# Designing a nanobody against a 2Fe-2S ferredoxin

The target was a 2Fe-2S ferredoxin from Alphaproteobacteria, a member of a family of small iron-sulfur electron carriers.

Target sequence: MLRKIKVTFIINDEEERTVEAPIGLSILEIAHSNDLDLEGACEGSLACATCHVMLEEEFYNKLKKPTEAEEDMLDLAFGLTDTSRLGCQIILTEELDGIKVRLPSATRNIKL

The binder was a nanobody, numbered here sequentially rather than by an antibody scheme.

Starting sequence: EVQLVESGGGLVQAGGSLRLSCVASGITIDDDRMAWYRQPPGNERDWVATIADENLVYADSVKGRFTVSRDNAKNTLYLQMNSLEPEDTATYYCWDLDNDIWGQGTLVTVSS

Co-folded model of the target and the binder:
Amino acid sequence: MLRKIKVTFIINDEEERTVEAPIGLSILEIAHSNDLDLEGACEGSLACATCHVMLEEEFYNKLKKPTEAEEDMLDLAFGLTDTSRLGCQIILTEELDGIKVRLPSATRNIKL
Amino acid sequence: EVQLVESGGGLVQAGGSLRLSCVASGITIDDDRMAWYRQPPGNERDWVATIADENLVYADSVKGRFTVSRDNAKNTLYLQMNSLEPEDTATYYCWDLDNDIWGQGTLVTVSS
Repeated sequence: MLRKIKVTFIINDEEERTVEAPIGLSILEIAHSNDLDLEGACEGSLACATCHVMLEEEFYNKLKKPTEAEEDMLDLAFGLTDTSRLGCQIILTEELDGIKVRLPSATRNIKL
Repeated sequence: EVQLVESGGGLVQAGGSLRLSCVASGITIDDDRMAWYRQPPGNERDWVATIADENLVYADSVKGRFTVSRDNAKNTLYLQMNSLEPEDTATYYCWDLDNDIWGQGTLVTVSS
């Protein structure tokens, strides 16, 4: 049995979905395995910014700082916030139990 | 035939070191997200470490003692294990997260 933590995805600032997620996997894998609408055009190779997510400050501060490569790729994402990360780079650990992950809304970016 | 083959396990005294290898064939792993897991005797698999691009994340129980690296020329993922403890006794598996392929495992036994 892989040890699991609870991850809550926040969709369109209205819907919350809580799943049990094995530690050692990234947010991108968890979103895809639960059919959540998180794009990952480069399949986690850090060659795109389509897996952009936003976190609460308390969990954002628990993560390792992004690498230079992640920061460079994040600069290409729409709708960046102070807690933006790429989902393929957020590796789940025990201390992230209860993490809330906000998915960006494509309609907010496109319609404006 | 796509496969991952672990090697380098064996019997070592507490405080000793081992380096495990995970050699891939049939695929190239040089930009894949990869992980090490271990299964202690009579227990479930536990996460050890994940590498996503240059982001290296370790379980607390091995942090500071284990190091993941890869050699793209040899299509090989490594796990350097230092300061081994009897609690590190397990079968160690590599996992290619991008291709969802597990190796068959290599047994590490740490005697007191």

The site on the target included the loop from I23 to S26, helical residues E29, C88 and Q89, and loop residues K64 and I91. All structures and binding outcomes were computed, and none was tested experimentally. Each design made replacements in the binder and was compared with the best design so far, initially the starting sequence.

## Design 1: D31N, E54D, L97Y

In CDR3, L97 packed against target L25 and E29. D31 in CDR1 had no steady contact, and E54 in CDR2 grazed target T67. The variant was predicted to be the weaker binder. It had no reliable pose, so contacts could not explain why.

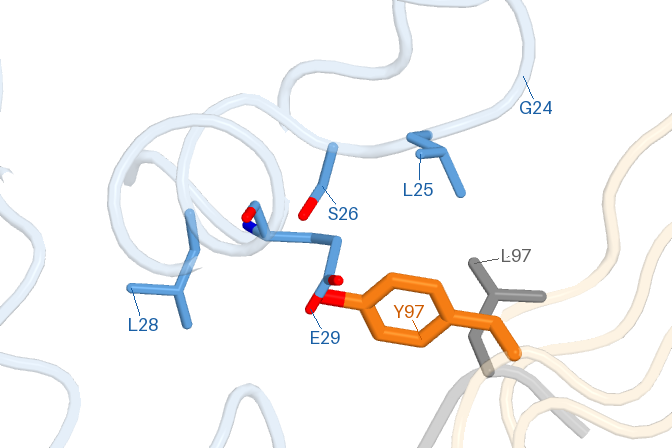
L97Y near target G24, L25 and E29, with the old side chain gray, the new one orange and target residues blue. Each close-up shows one of several predicted models, with close polar atoms joined by dashes; the text counts only contacts that most of the models share.

## Design 2: T50V

T50 in CDR2 hydrogen-bonded to the backbone of target G24 and packed against target I91. The predicted interface was far worse, and the binder could not be placed confidently. Valine has nearly the shape of threonine but no hydroxyl, suggesting that this polar group mattered.

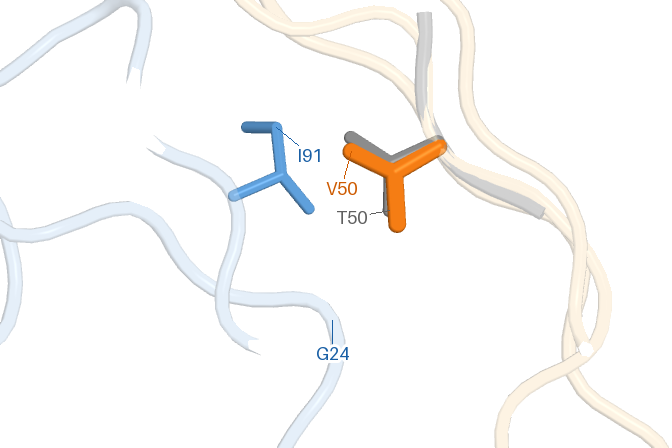
T50V laid onto the earlier pose, beside target G24 and I91.

## Design 3: T50S, L56T, L97H

Besides T50 and L97, this design changed CDR2 residue L56, whose backbone hydrogen-bonded to target K64. Binding was expected to fall sharply, and no dependable pose emerged. Serine keeps the hydroxyl of threonine but lacks its methyl. Lost packing was therefore plausible, although either accompanying replacement could have been responsible.

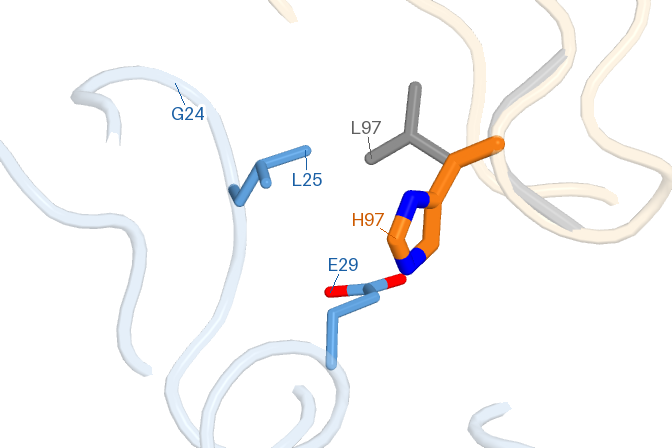
L97H laid onto the earlier pose, near target G24, L25 and E29.

## Design 4: L56Y

L56, with its backbone bond to target K64, was now replaced alone. The modelled hold on the target was looser, and the pose uncertain. Tyrosine can make the same backbone bond, so its ring may have suited the local structure less well than leucine.

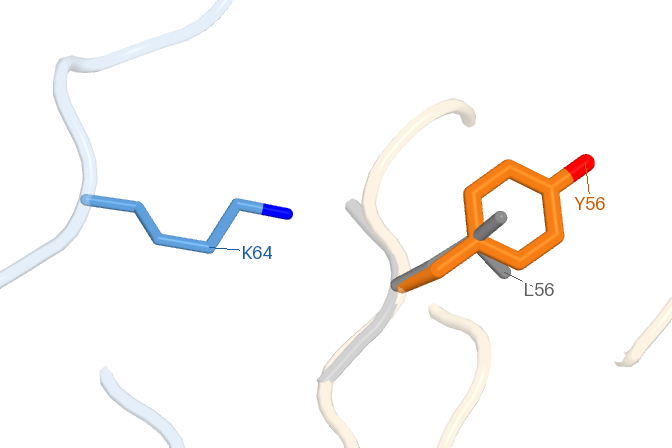
L56Y laid onto the earlier pose, beside target K64.

## Design 5: R33H, L56Y, V57L

R33 in CDR1 formed a salt bridge with target E29 and a hydrogen bond with target S26. In CDR2, V57 packed against target I91, next to L56 and its backbone bond. The binder was predicted to grip much more loosely, with no trustworthy pose. The drop exceeded that for L56Y alone, perhaps because histidine is shorter than arginine and mostly uncharged, or because leucine crowded target I91.

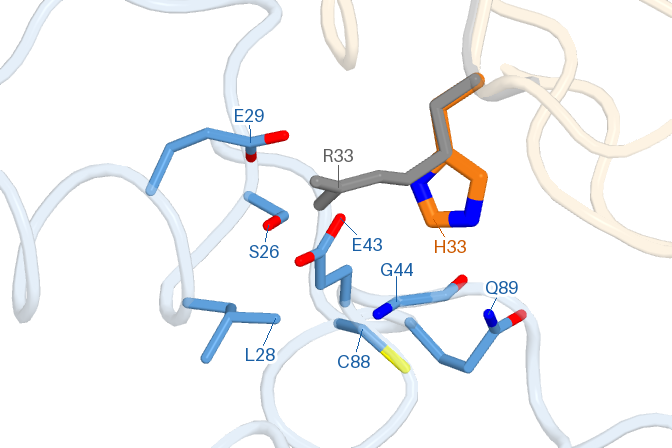
R33H laid onto the earlier pose, near target S26, E29 and C88.

## Design 6: I29L, V57T, L97K

I29 in CDR1 made no steady contact, while V57 and L97 lay against target I91 and L25, respectively. This combination worsened predicted binding and left the pose unresolved. Putting polar groups at two hydrophobic contacts may have been costly, even with the negative charge of target E29 near the lysine.

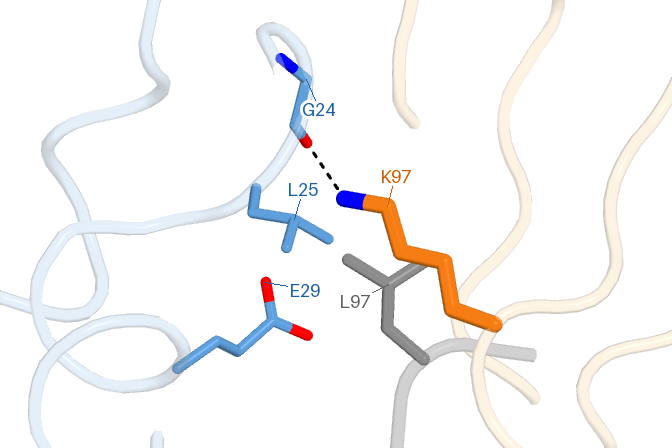
L97K near target G24, L25 and E29.

## Design 7: R33Y, D53M, N55S

R33 paired with target E29. In CDR2, D53 packed against target L46, and N55 hydrogen-bonded to the backbone of target Q89. The variant was probably the weaker binder, again without a reliable predicted pose. Tyrosine cannot form a salt bridge, which offered one possible explanation.

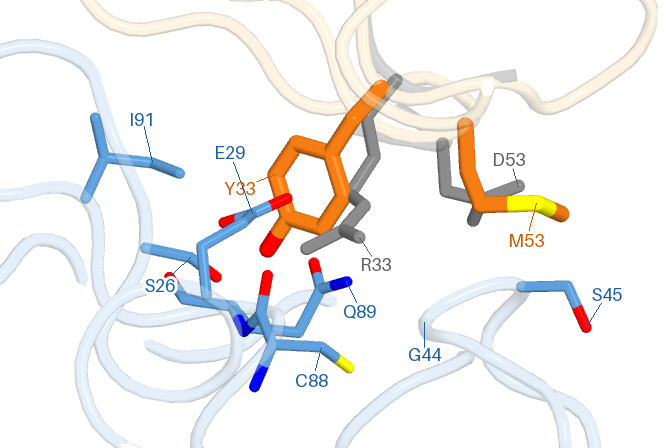
R33Y and D53M laid onto the earlier pose, near target S26, E29, S45 and Q89.

## Design 8: D30K, D31N, E54D

D30 and D31 in CDR1 had no steady contacts, and E54 only brushed target T67. The predicted interface was better, and all three replacements were carried forward. The contacts at these positions were unchanged and did not explain the gain. Making the binder less negative may have helped near an acidic target surface.

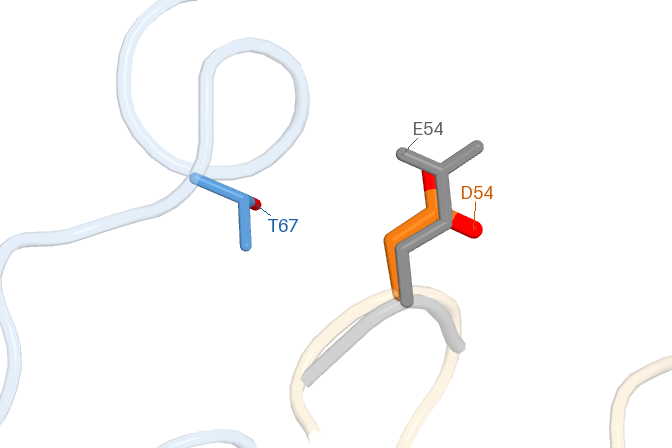
E54D beside target T67.

## Design 9: N31D, V57T, L97E

N31 lacked a steady partner, V57 touched target I91, and L97 touched target L25 and E29. The model expected binding to fall steeply and gave no convincing pose. A glutamate near target E29 could have been repelled, though the other replacements also added charge or polarity.

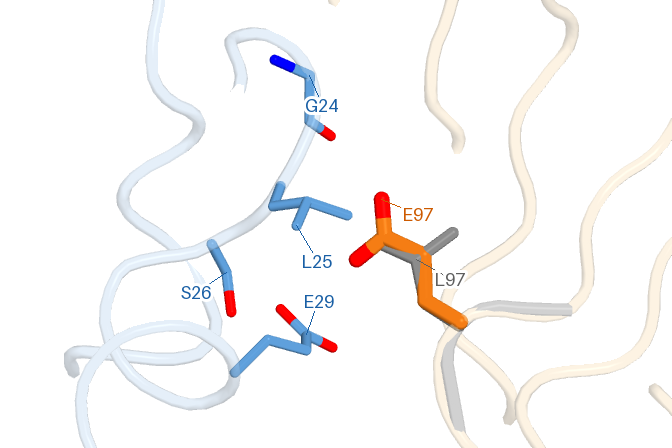
L97E laid onto the earlier pose, near target L25 and E29.

## Design 10: I29L, D53G, L97Y

I29 had no steady contact, D53 rested on target L46, and L97 on target L25 and E29. The predicted hold was firmer, and this became the best design so far.

Y97 hydrogen-bonded to the backbone of target G24, while L29 and G53 made no steady contacts. Binder R33 gained a bond to the backbone of target C88, and framework residues Y37 and R45 lost their contacts around target L2 and I23. The binder seemed to have shifted slightly. L97Y had also appeared in design 1, so any benefit from it probably depended on the surrounding sequence.

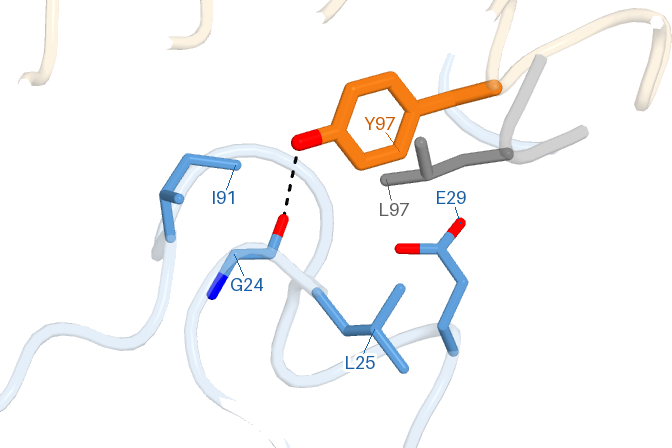
L97Y near target G24, L25, E29 and I91.

## Design 11: G53D, L56P, Y97L

G53 had no steady contact, L56 bonded to target K64, and Y97 to target G24. The binder was expected to grip more loosely than the best design so far. D53 touched target L46 and hydrogen-bonded to target T67, and P56 kept the backbone bond, but L97 only skimmed target E29. Losing the tyrosine bond may have outweighed the additions, although proline could also have strained CDR2.

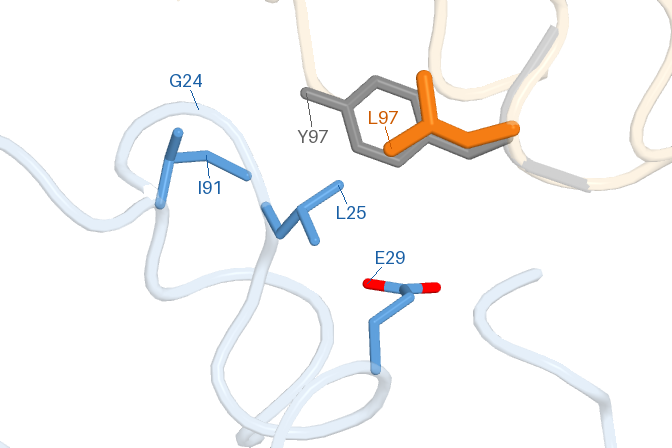
Y97L near target G24, L25, E29 and I91.

## Design 12: D98T

D98 in CDR3 lightly touched target E43 and G44. The replacement left predicted binding about the same and was not kept. T98 grazed target E43, while binder R33 lost hydrogen bonds and T50 and N55 gained them. The charge at this peripheral position apparently mattered little.

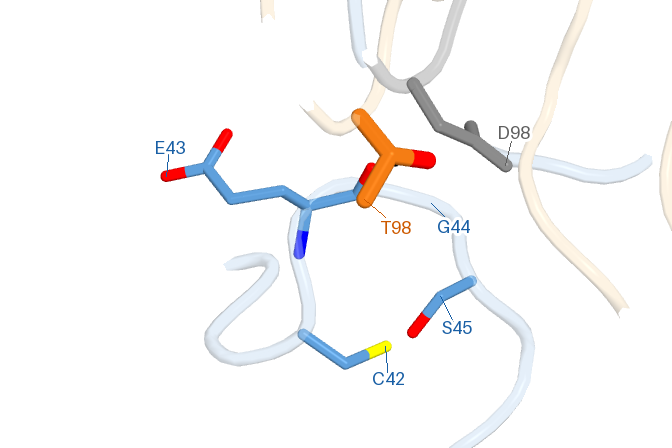
D98T near target E43 and G44.

## Design 13: L56W

L56 still reached target K64 through its backbone. The variant was predicted to bind more weakly. W56 kept that bond, and binder Y97 added packing against target L25, so the contacts did not account for the loss. As with L56Y, an aromatic ring seemed poorly tolerated.

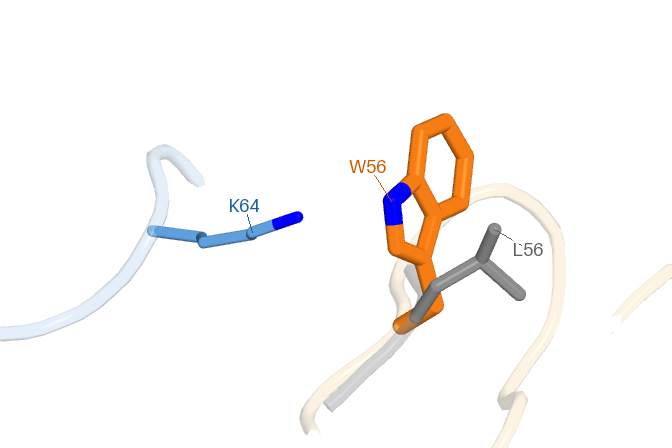
L56W beside target K64.

## Design 14: R33K, L56N, V57A

R33 engaged target S26, E29 and C88, while L56 bonded to target K64 and V57 packed against target I91. The predicted interface was much worse.

K33 kept the salt bridge but lost target S26 and C88. N56 added a hydrogen bond to target K64, A57 still touched target I91, and binder Y97 lost its bond to target G24. The branched tip of arginine can bond to several partners at once, so charge alone may have been insufficient, though R33K was not isolated.

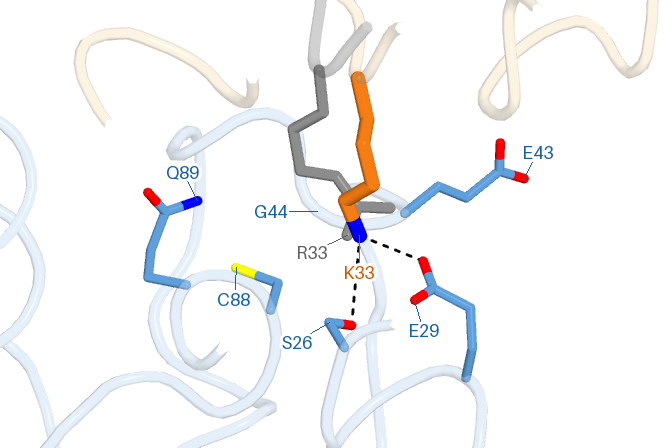
R33K near target S26, E29 and C88.

## Design 15: M34I

M34 in CDR1 had no steady contact with the target. The model expected binding to rise, and the replacement was carried forward. I34 made no steady contact either. This position usually points into the nanobody core, so isoleucine may have steadied the loop carrying R33.

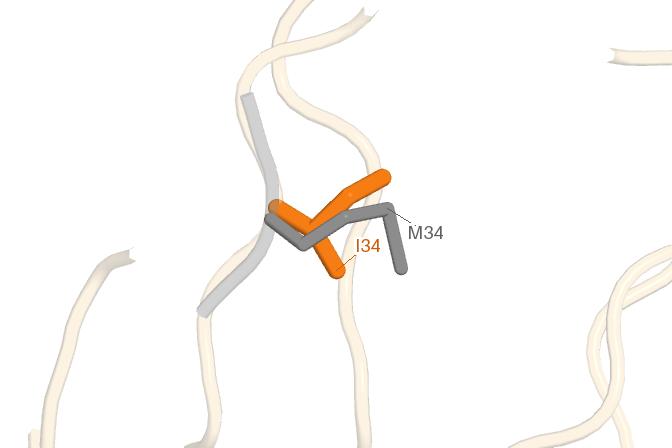
M34I, with no target residue close enough to be drawn.

## Design 16: K30S, N31D, D54E

K30 had no steady partner, N31 brushed target S45, and D54 brushed target T67. The modelled hold was neither firmer nor looser, and the replacements were not kept. Contacts stayed the same. Since positions 31 and 54 had reverted with no clear cost, the gain in design 8 may have come from removing D30 rather than adding a lysine.

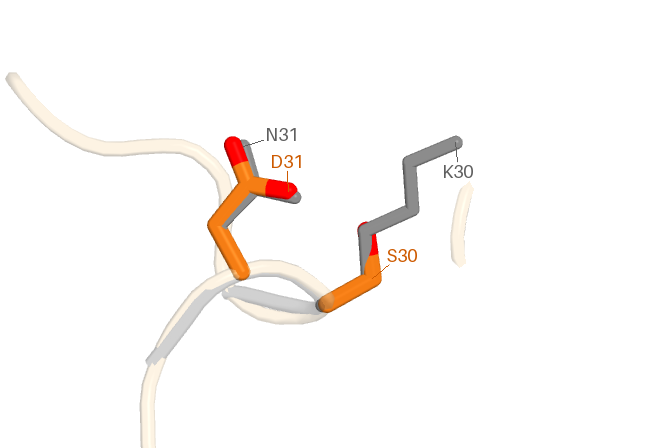
N31D and K30S, with no target residue close enough to be drawn.

## Design 17: R33T, D54Y, D98T

R33 linked target S26, E29 and C88, whereas D54 and D98 made only glancing contacts. The binder was predicted to grip far more loosely. T33 hydrogen-bonded to target E29 but lost the salt bridge and the other two partners. Y54 packed against target L46 and A69, and T98 had no steady contact. With D98T roughly neutral earlier, loss of arginine was the likeliest cause, though D54Y could have contributed.

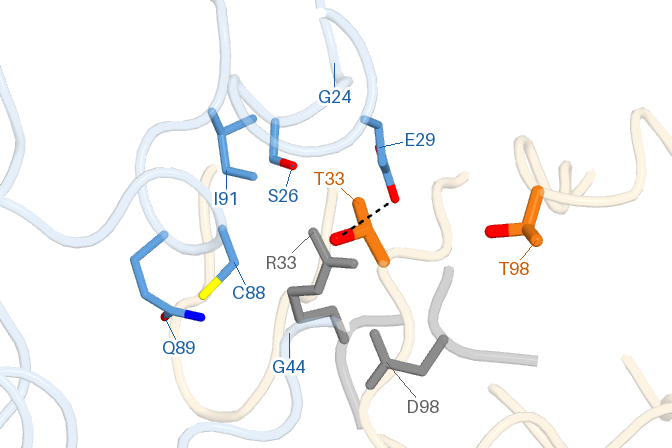
R33T and D98T near target S26, E29, G44 and C88.

## Design 18: W95A

W95 in CDR3 packed against target L25. This replacement greatly worsened predicted binding and left no reliable pose. Removing the large ring probably emptied a hydrophobic contact, and may also have removed support for nearby binder residues.

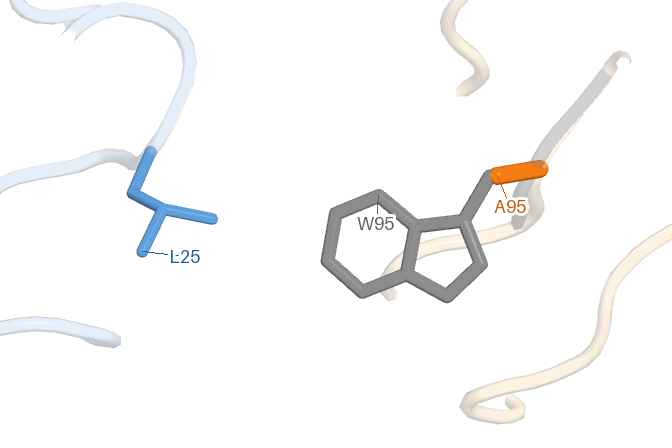
W95A laid onto the earlier pose, beside target L25.

## Design 19: T50N

T50 now packed against target I91, without its earlier bond to target G24. The variant was predicted to be a much weaker binder, and its pose was uncertain. Together with the valine and serine variants, this suggested a snug site suited to both the compact branch and the hydroxyl of threonine.

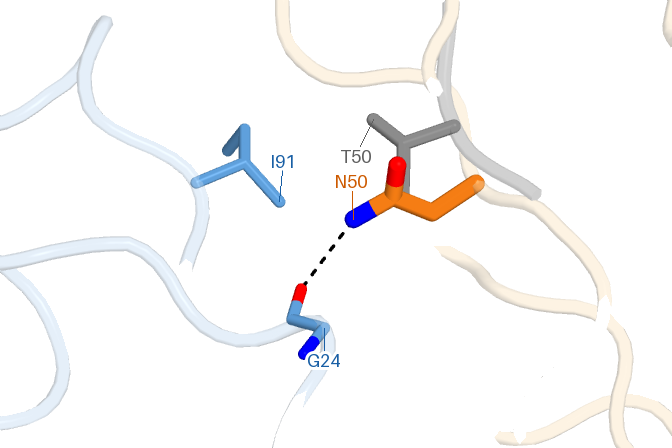
T50N near target G24 and I91.

## The overall best design

Design 15 was the best overall, carrying I29L, D30K, D31N, M34I, D53G, E54D and L97Y. It was predicted to bind far better than the start, with moderate confidence in the modelled interface.

Final sequence: EVQLVESGGGLVQAGGSLRLSCVASGITLKNDRIAWYRQPPGNERDWVATIAGDNLVYADSVKGRFTVSRDNAKNTLYLQMNSLEPEDTATYYCWDYDNDIWGQGTLVTVSS

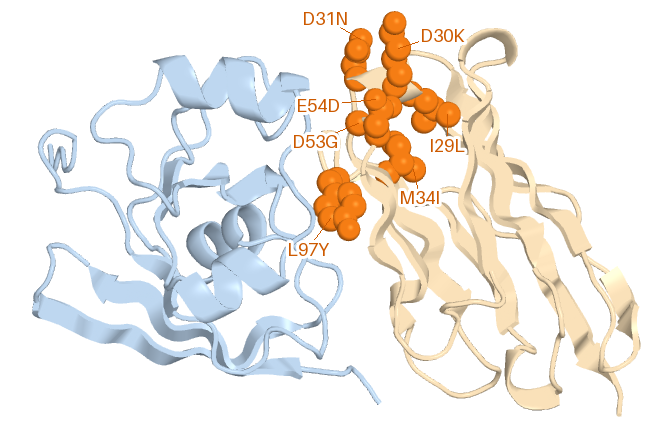
The final complex, with the target pale blue, the binder pale orange and side chains that differ from the start as orange spheres.

## What this target wants from a binder

The predictions favored arginine at binder position 33, reaching target S26, E29 and C88 together. They also favored a largely hydrophobic face over target I23 to L25 and I91, formed by binder W47, T50, V57, W95 and Y97. Single replacements supported threonine at 50 and a large side chain at 95 most directly. The case for R33, V57 and Y97, with its bond to the target G24 backbone, rested on combined replacements.

Elsewhere in the binder, the predictions favored leucine at 56, isoleucine at 34 and possibly an uncharged or positive residue at 30, while positions 31 and 98 appeared tolerant. They argued against aromatic rings at 56, replacing T50 or shrinking W95, and less directly against replacing R33 or putting a charge at 97.